# Designing an antibody Fv against Rhizobium mannose-6-phosphate isomerase

Target sequence: MLDIGDSHVVKHIVVNPGKRLSLQYHNHRSERWTAVSGHGIAEIDGTEHALQLGHTVDIPLKATHRVSCTGDKPLVFIEIQYGELLDENDIIRLSDDYNRV

Starting Fv, numbered sequentially along each chain: VH: EVQLQESGPSLVKPSQTLSLTCSVTGDSITRSQQSWIRKFPGNKLEYMGYIKYFDDTYYHPSLKSRISITRDTSKNQYYLQLNSVTTEDTATYYCARALLEYWGQGTSVTVSS VL: DIVLTQSPATLSVTPGDSVSLSCRASQSVDTALHWYQQKSHESPRLLIKYADILESGIPSRFSGSGSGTDFTLSINSVETEDFGMYFCQQSFDTPWTFGGGTKLEIK

Co-folded model of the target and the binder:
């Protein structure tokens, strides 16, 4: 699910139990993640942050990040993107540490 | 403020196991990636590996058969074990956290008979 | 393994000079290239992350540029505390690797 405005992109992200997104960073955007259900961990520049209902984390520009679902139900969060360039191709996947969701 | 300190022997004989401890203050080790790096004579740096949440580990392929990185969260310490050392393992060993933004002071290890 | 080649090996300068240090990767590392300073008897200190982001607490006379295979660390008006070793490091692909270093020394 996407919403696109002049200065933002909004995505609805689901990570199923036992899964995680690729380890990645973005050259031209920052992100904010707000969990709306389930339980997970946001790894940001090598540091873990809890991600569950009521939690919000900020992904600074170029920060390496990955999200993992840690519970028995899907982790669902809203991702807000903002920055100089909001392009789906602005993604650098780090080859060693990801499992495609 | 996060601080890291390496400790362990400064002299190890060939074929023995090198064991080092990284003691961390100012934050819990369970929240960040913990790494070991070594610097050889001649200023060559080598990334050895890490441990992170759920005891997930990564080891440099050239070391994988003889390296182990573990941790004890109750002591806020993590450990390097390098088996079957040779004189080529002589180096200064560093522990580091996150994506290498916090480094310990380093400990010099000589492998010699 | 991705090889990082730093040049020059030694750079002799007078305080107040502006200098540039080179790091060249054997294959693209995009912007996942980081710079460290190591003074004598000290541990490495992160200066620049992701090619051009200045680490908090690092003086603004340090800057970084580049992407892909060719990277530069610049020091505008070198100060006496800047002398020491400088290393680049890539985090794009495992194993993570370091360059051989550039020694910045007083002329």
């Amino acid at each position: 699910m996407l919403d696109i405005g002049d200065s933002h992109v909004v995505k609805h992200i689901v990570v199923n139990p036992g899964k995680r997104l690729s380890l990645q960073y973005h050259n031209h955007r920052s992100e904010r993640w707000t969990a709306v259900s389930g339980h997970g961990i946001a790894e940001i520049d090598g540091t873990e942050h809890a991600l569950q209902l009521g939690h919000t984390v900020d992904i600074p520009l170029k920060a390496t990040h990955r999200v993992s679902c840690t519970g028995d139900k899907p982790l669902v969060f809203i991702e807000i993107q903002y920055g100089e360039l909001l392009d789906e191709n602005d993604i650098i996947r780090l080859s060693d540490d990801y499992n495609r969701v | 403020e996060v601080q890291l300190q390496e400790s362990g022997p400064s002299l190890v004989k060939p074929s023995q196991t090198l064991s080092l401890t990284c003691s961390v203050t100012g934050d819990s080790i369970t929240r960040s990636q913990q790494s070991w790096i070594r610097k050889f004579p001649g200023n060559k740096l080598e990334y050895m590996g890490y441990i992170k949440y759920f005891d997930d580990t990564y080891y440099h392929p050239s070391l994988k058969s003889r390296i182990s990185i573990t941790r004890d969260t109750s002591k806020n310490q993590y450990y390097l074990q390098l088996n079957s050392v040779t004189t080529e393992d002589t180096a200064t060993y560093y522990c580091a956290r996150a994506l290498l933004e916090y480094w310990g002071q380093g400990t010099s290890v000589t492998v010699s008979s | 393994d991705i090889v990082l080649t730093q040049s020059p090996a030694t750079l002799s300068v007078t305080p107040g000079d502006s200098v540039s240090l080179s790091c060249r990767a054997s294959q693209s590392v995009d912007t996942a290239l980081h710079w460290y300073q190591q003074k004598s008897h000290e541990s490495p200190r992160l200066l620049i992350k992701y090619a051009d982001i200045l680490e908090s607490g690092i003086p603004s006379r340090f800057s970084g540029s580049g992407s892909g295979t060719d990277f530069t660390l610049s020091i505008n008006s070198v100060e006496t505390e800047d002398f020491g070793m400088y290393f680049c490091q890539q985090s794009f692909d495992t194993p993570w690797t370091f360059g051989g270093g550039t020694k910045l020394e007083i002329k």

All structures and outcomes here are computed predictions, and none comes from a laboratory measurement.

## CDR-H1 and CDR-H2

Q: Heavy-chain S32 hydrogen-bonds to target T47, and heavy-chain K52 forms a salt bridge with target E43. Judge the S32R/K52T variant: does predicted binding drop?

A: Yes, it drops sharply, and no reliable complex emerges. Arginine may be too bulky here, though the lost salt bridge could also matter.

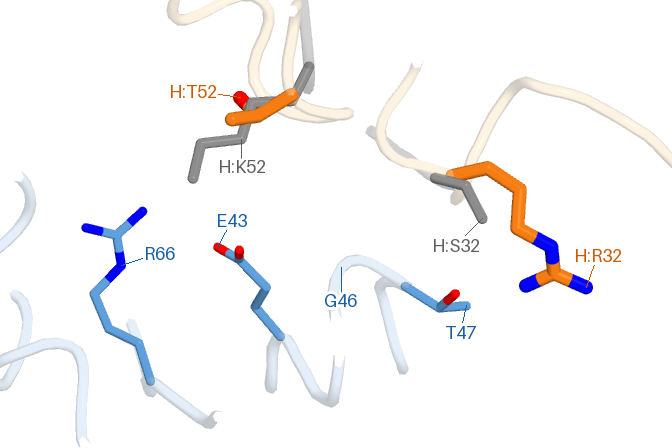
Heavy-chain S32R/K52T laid onto the earlier pose near target E43, T47 and R66, with old side chains gray, new ones orange and target residues blue. Here and below, any dashes link polar atoms that lie close in one sampled model; the discussion ignores those that don't recur across predictions.

Q: Heavy-chain S32 bonds to target T47, Q33 pairs backbones with target G46, and T57 has no steady contact. Will heavy-chain S32A/Q33Y/T57L strengthen predicted binding?

A: Yes, and this becomes the reference. Y33 keeps the backbone bond, lies against target E43 and G46, and hydrogen-bonds to E43. A32 and L57 only graze the target. The ring plausibly adds contact area, but the changes share the credit.

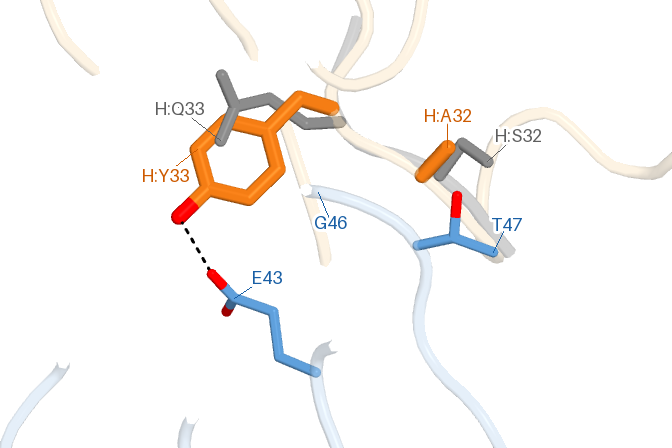
Heavy-chain Q33Y/S32A beside target E43, G46 and T47.

Q: Heavy-chain Y33 engages target E43 and G46, while D55 has no steady partner. Does heavy-chain Y33Q/D55G tend to improve or spoil modelled binding?

A: It seems to do neither, so the reference stays. Q33 keeps only the backbone bond, and G55 finds no partner. Either tyrosine contributes little here or glycine offsets its loss.

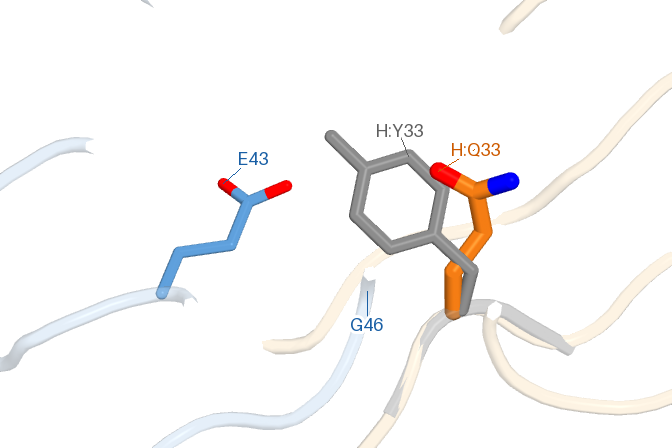
Heavy-chain Y33Q beside target E43 and G46.

## Loops of both chains

Q: Heavy-chain Y33 and K52 engage target E43, D55 is free, and light-chain T31 bonds to target Y25 and N27. Does heavy-chain Y33T/K52I/D55F with light-chain T31R push predicted affinity up or down?

A: Far down, with no dependable docking. Disturbing polar contacts on both chains at once may be too much.

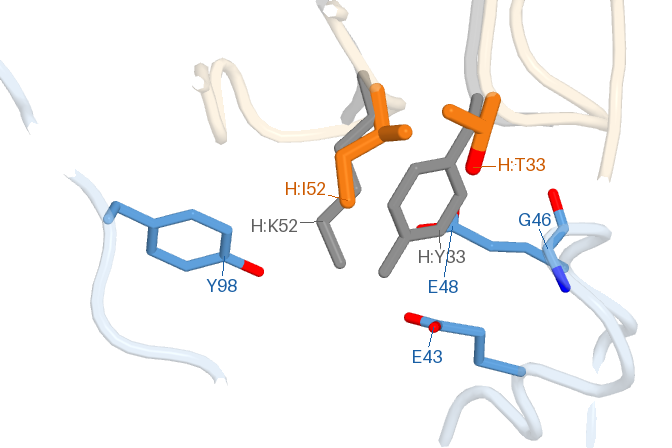
Heavy-chain Y33T/K52I laid onto the earlier pose near target E43, G46, E48 and Y98.

Q: Heavy-chain T30 brushes target E48, Y53 rests against it, and light-chain D30 bonds to target Y25 and N27. After heavy-chain T30D/Y53M with light-chain D30Y, does predicted binding go down?

A: Yes, it goes down. Light-chain Y30 keeps contact with target I92 but loses the hydrogen bonds, and heavy-chain M53 only skims target I41 and E48. Either loss could contribute, as could placing heavy-chain D30 near acidic E48.

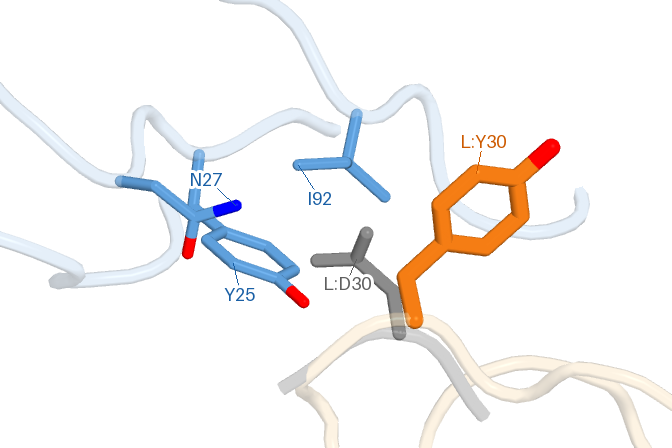
Light-chain D30Y beside target Y25, N27 and I92.

Q: Heavy-chain K52 pairs with target E43 but sits near positive R66, and heavy-chain D56 pairs with target R100. If you tried K52N/D56E, what predicted outcome would you anticipate?

A: An improvement, giving a new reference. E56 forms a salt bridge with target R20 and leans on target Y98, while heavy-chain Y33 gains a hydrogen bond to R66. Glutamate's longer reach and relief of charge repulsion may both help.

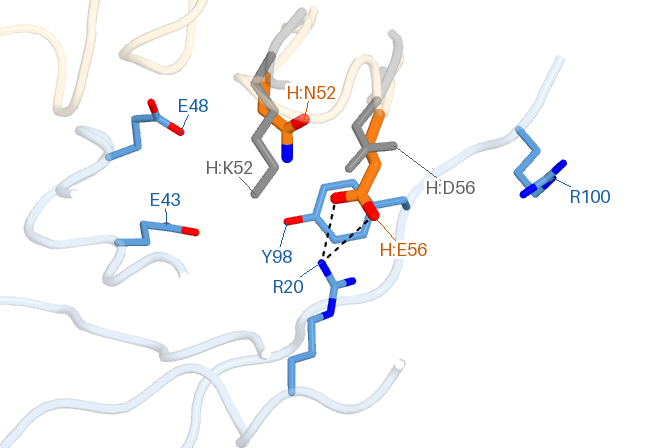
Heavy-chain D56E/K52N near target R20, E43, E48, Y98 and R100.

Q: Light-chain Y50 bonds to target D45, K62 and T64, S91 grazes target L94, and F92 contacts target I92 and L94. Heavy-chain D55 is free. Judge light-chain Y50I/S91L/F92R with heavy-chain D55G: does predicted binding drop?

A: No, it climbs, and these changes carry forward. I50 gives up the bonds to D45 and T64 but nestles against target Y25 and K62. R92 keeps the I92 contact and bonds to the backbone of target R93, while heavy-chain F54 now reaches target R20. A snugger fit may outweigh the lost bonds, though no change is isolated.

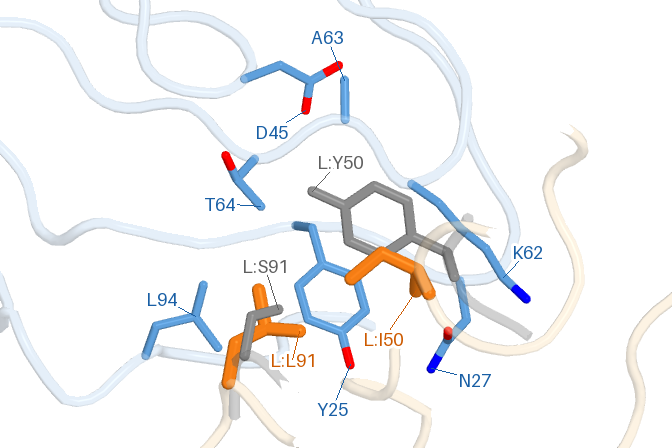
Light-chain Y50I/S91L near target Y25, D45, K62, T64 and L94.

Q: Heavy-chain R31 pairs backbones with target E48, and A98 sits against target G46. Will heavy-chain R31Y/A98V let the modelled binder engage more strongly?

A: No, much less strongly. Y31 preserves the E48 contacts, but V98 loses G46, and heavy-chain A32, Y53 and F54 also shed contacts. Branched valine may not fit, and losing a positive charge beside E48 may hurt.

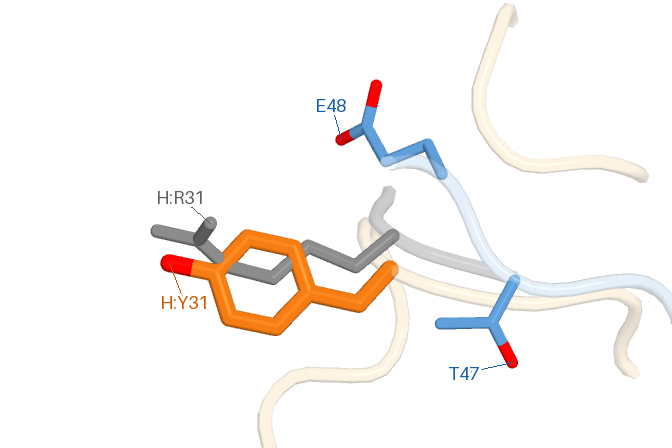
Heavy-chain R31Y beside target T47 and E48.

## The patch around target Y25 and K62

Q: Light-chain T31 bonds to target Y25 and N27, and I50 lies against target Y25 and K62. Does light-chain T31V/I50Y tend to improve or spoil predicted binding?

A: It tends to spoil it. Y50 regains bonds to target D45 and T64 but leaves Y25. Valine lacks threonine's hydroxyl, so the side-chain bonds to Y25 and N27 vanish, which probably contributes.

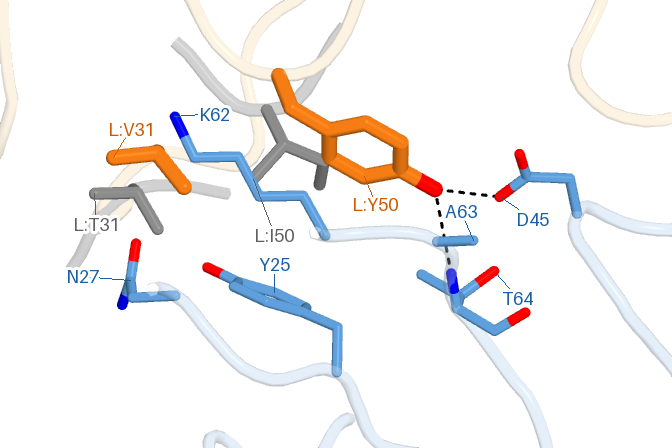
Light-chain I50Y/T31V near target Y25, N27, D45, K62 and T64.

Q: Heavy-chain N52 grazes target R66, light-chain I50 contacts target Y25 and K62, and light-chain D93 brushes target S95. Does heavy-chain N52D with light-chain I50Y/D93E push predicted affinity up or down?

A: Steeply down. Light-chain Y50 bonds extensively, but E93 has no steady partner, and heavy-chain Y33 loses its bond to R66. An added acid near target E43 might be unwelcome, but the contacts do not explain so large a fall.

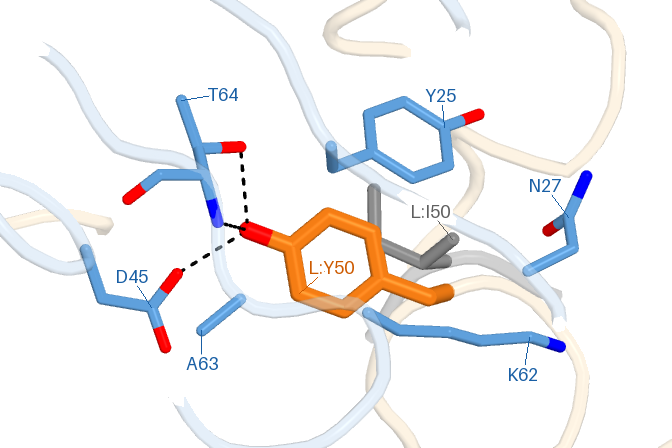
Light-chain I50Y near target Y25, D45, K62 and T64.

Q: Heavy-chain E56 pairs with target R20, and A98 touches target G46. Light-chain A32 and I50 both meet target Y25. After heavy-chain E56D/A98G with light-chain A32P/I50Y, does predicted binding go down?

A: Yes, a long way. D56 keeps the salt bridge, but G98 makes only faint contact, Y50 leaves Y25 and P32 loses its backbone bond to Y25. Proline's missing amide hydrogen and glycine's missing methyl may both cost.

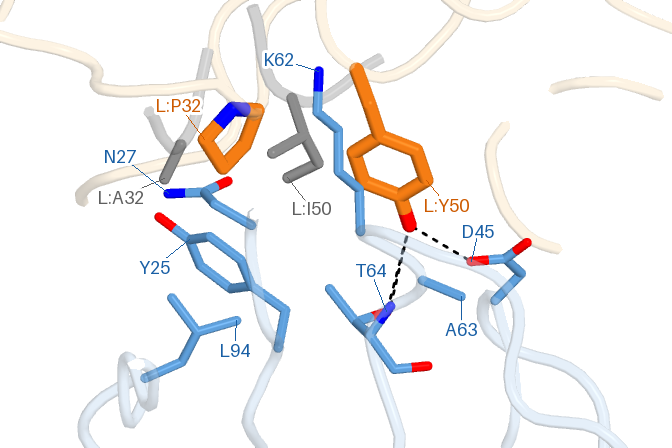
Light-chain I50Y/A32P near target Y25, D45, K62, T64 and L94.

## The strands around target I41, E43 and E48

Q: Heavy-chain Y53 covers target I41, E43 and E48, and F54 covers target R20, I41, S68 and T70. Light-chain I53 touches target K62, and D93 brushes target S95. What predicted outcome would you anticipate from heavy-chain Y53Q/F54L with light-chain I53L/D93P?

A: A large decline. Q53 keeps only E48, and the other new residues merely skim the target. Smaller side chains probably cannot replace the broad aromatic faces.

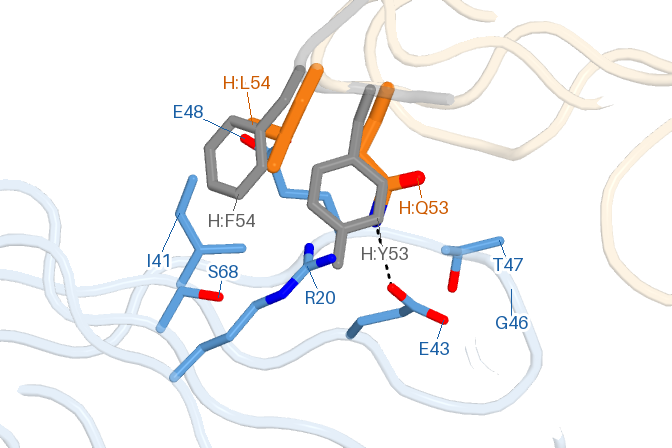
Heavy-chain Y53Q/F54L near target R20, I41, E43, E48 and S68.

Q: Heavy-chain N52 grazes target R66, Y53 bonds to target E43, and light-chain L91 brushes target T64 and L94. Judge heavy-chain N52M/Y53E with light-chain L91R: does predicted binding drop?

A: Yes, severely, leaving no trustworthy placement. Repulsion between E53 and target E43 and E48 is one plausible cause.

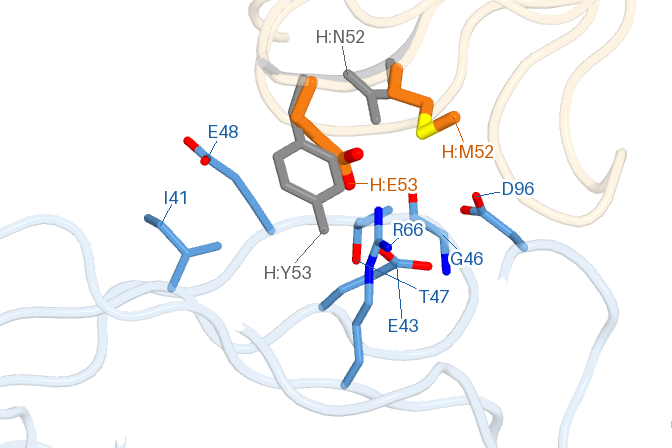
Heavy-chain Y53E/N52M laid onto the earlier pose near target I41, E43, E48 and R66.

Q: Heavy-chain Y33 bonds to target E43, R66 and D96, L99 lies against target D45 and G46, and light-chain D30 touches target I92. Will heavy-chain Y33L/L99Y with light-chain D30Y strengthen predicted binding?

A: No, it weakens greatly. Y99 bonds to E43 and Y30 retains I92, but L33 keeps only its backbone bond to G46. Glutamine was tolerated there earlier, so the polar network may have grown more important, or the other changes may be responsible.

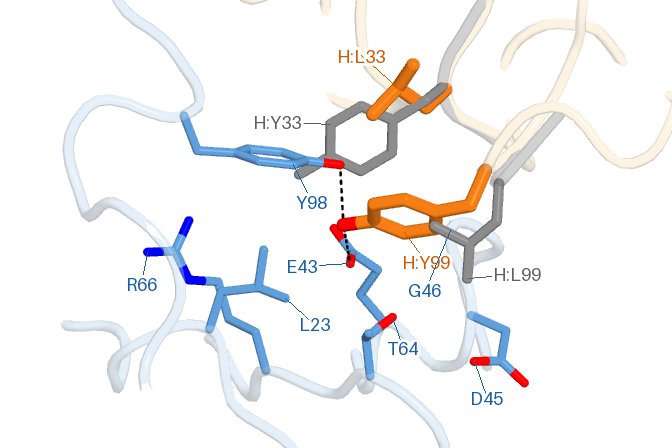
Heavy-chain L99Y/Y33L near target E43, D45, G46 and R66.

Q: Heavy-chain Y50 grazes target D96, Y53 spans target I41, E43 and E48, and light-chain D52 pairs with target K62. Does heavy-chain Y50L/Y53K with light-chain D52T tend to improve or spoil predicted binding?

A: It spoils it badly, and the complex cannot be modelled reliably. Losing both the ring at 53 and the salt bridge is a likely reason.

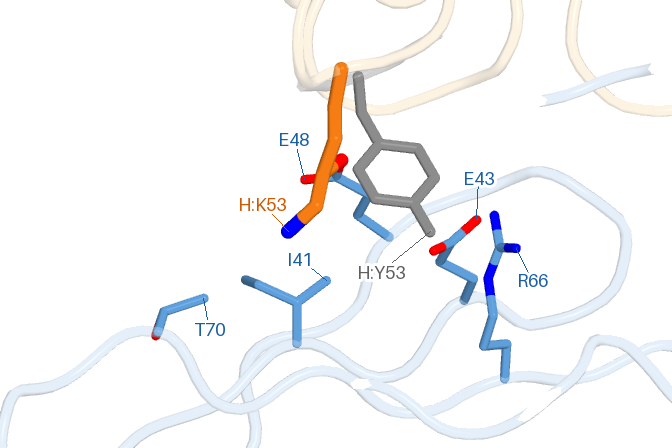
Heavy-chain Y53K near target I41, E43, E48 and R66.

Q: Heavy-chain T30 brushes target E48, Y53 bonds to target E43, and light-chain D30 touches target I92. Does heavy-chain T30I/Y53R with light-chain D30E push predicted affinity up or down?

A: Far down. I30 and E30 keep their predecessors' contacts. R53 gains a salt bridge with E48 but loses E43, and neighbouring residues shed contacts. Opposite charge apparently cannot stand in for the ring's shape.

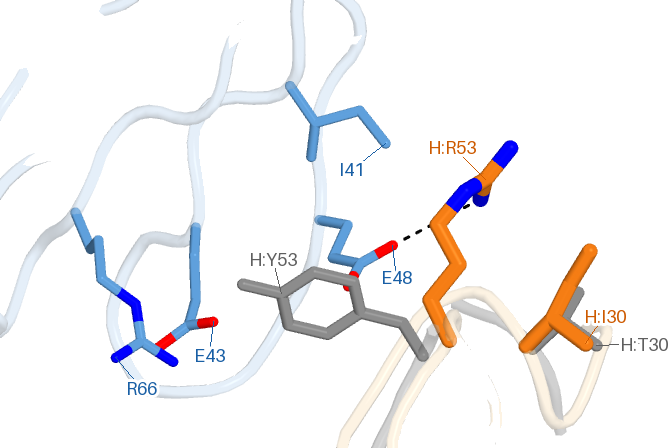
Heavy-chain Y53R/T30I near target I41, E43, E48 and R66.

## What this target wants

The best design comes from round seven and is predicted to bind far better than the start. It carries heavy-chain S32A/Q33Y/K52N/D55G/D56E/T57L and light-chain Y50I/S91L/F92R.

Final sequence: VH: EVQLQESGPSLVKPSQTLSLTCSVTGDSITRAYQSWIRKFPGNKLEYMGYINYFGELYYHPSLKSRISITRDTSKNQYYLQLNSVTTEDTATYYCARALLEYWGQGTSVTVSS VL: DIVLTQSPATLSVTPGDSVSLSCRASQSVDTALHWYQQKSHESPRLLIKIADILESGIPSRFSGSGSGTDFTLSINSVETEDFGMYFCQQLRDTPWTFGGGTKLEIK

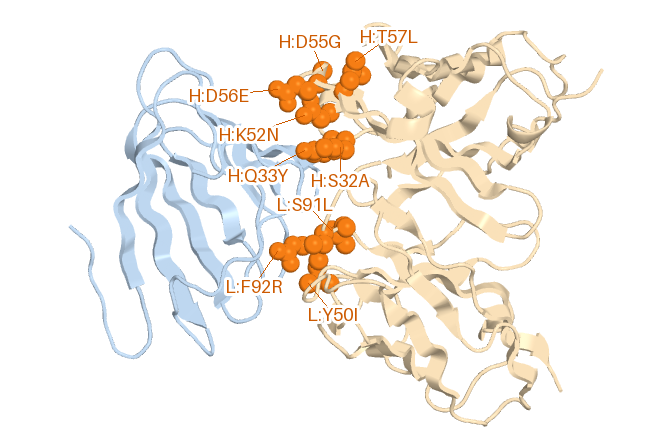
The final complex, with the target pale blue, the binder pale orange and changed side chains as orange spheres.

Changes always came in groups, so single-position preferences are inferences. On the heavy chain, the predictions favor aromatic Y53 and F54 over target I41 and its neighbours, small A32 and A98 against target T47 and G46, and acidic E56 facing target R20. Positions 31 and 33 pair backbones with target E48 and G46, while a polar side chain suits 33 and neutral asparagine suits 52.

On the light chain, they favor T31 and A32 bonding to target Y25, aliphatic I50 between target Y25 and K62, acidic D52 opposite K62, and R92 reaching the backbone of target R93.

The predictions argue against replacing heavy-chain Y53, enlarging heavy-chain A98, removing the hydroxyl of light-chain T31 or putting proline at light-chain 32. They also caution against chasing hydrogen bonds alone, since every variant restoring light-chain Y50 regains bonds yet fares worse.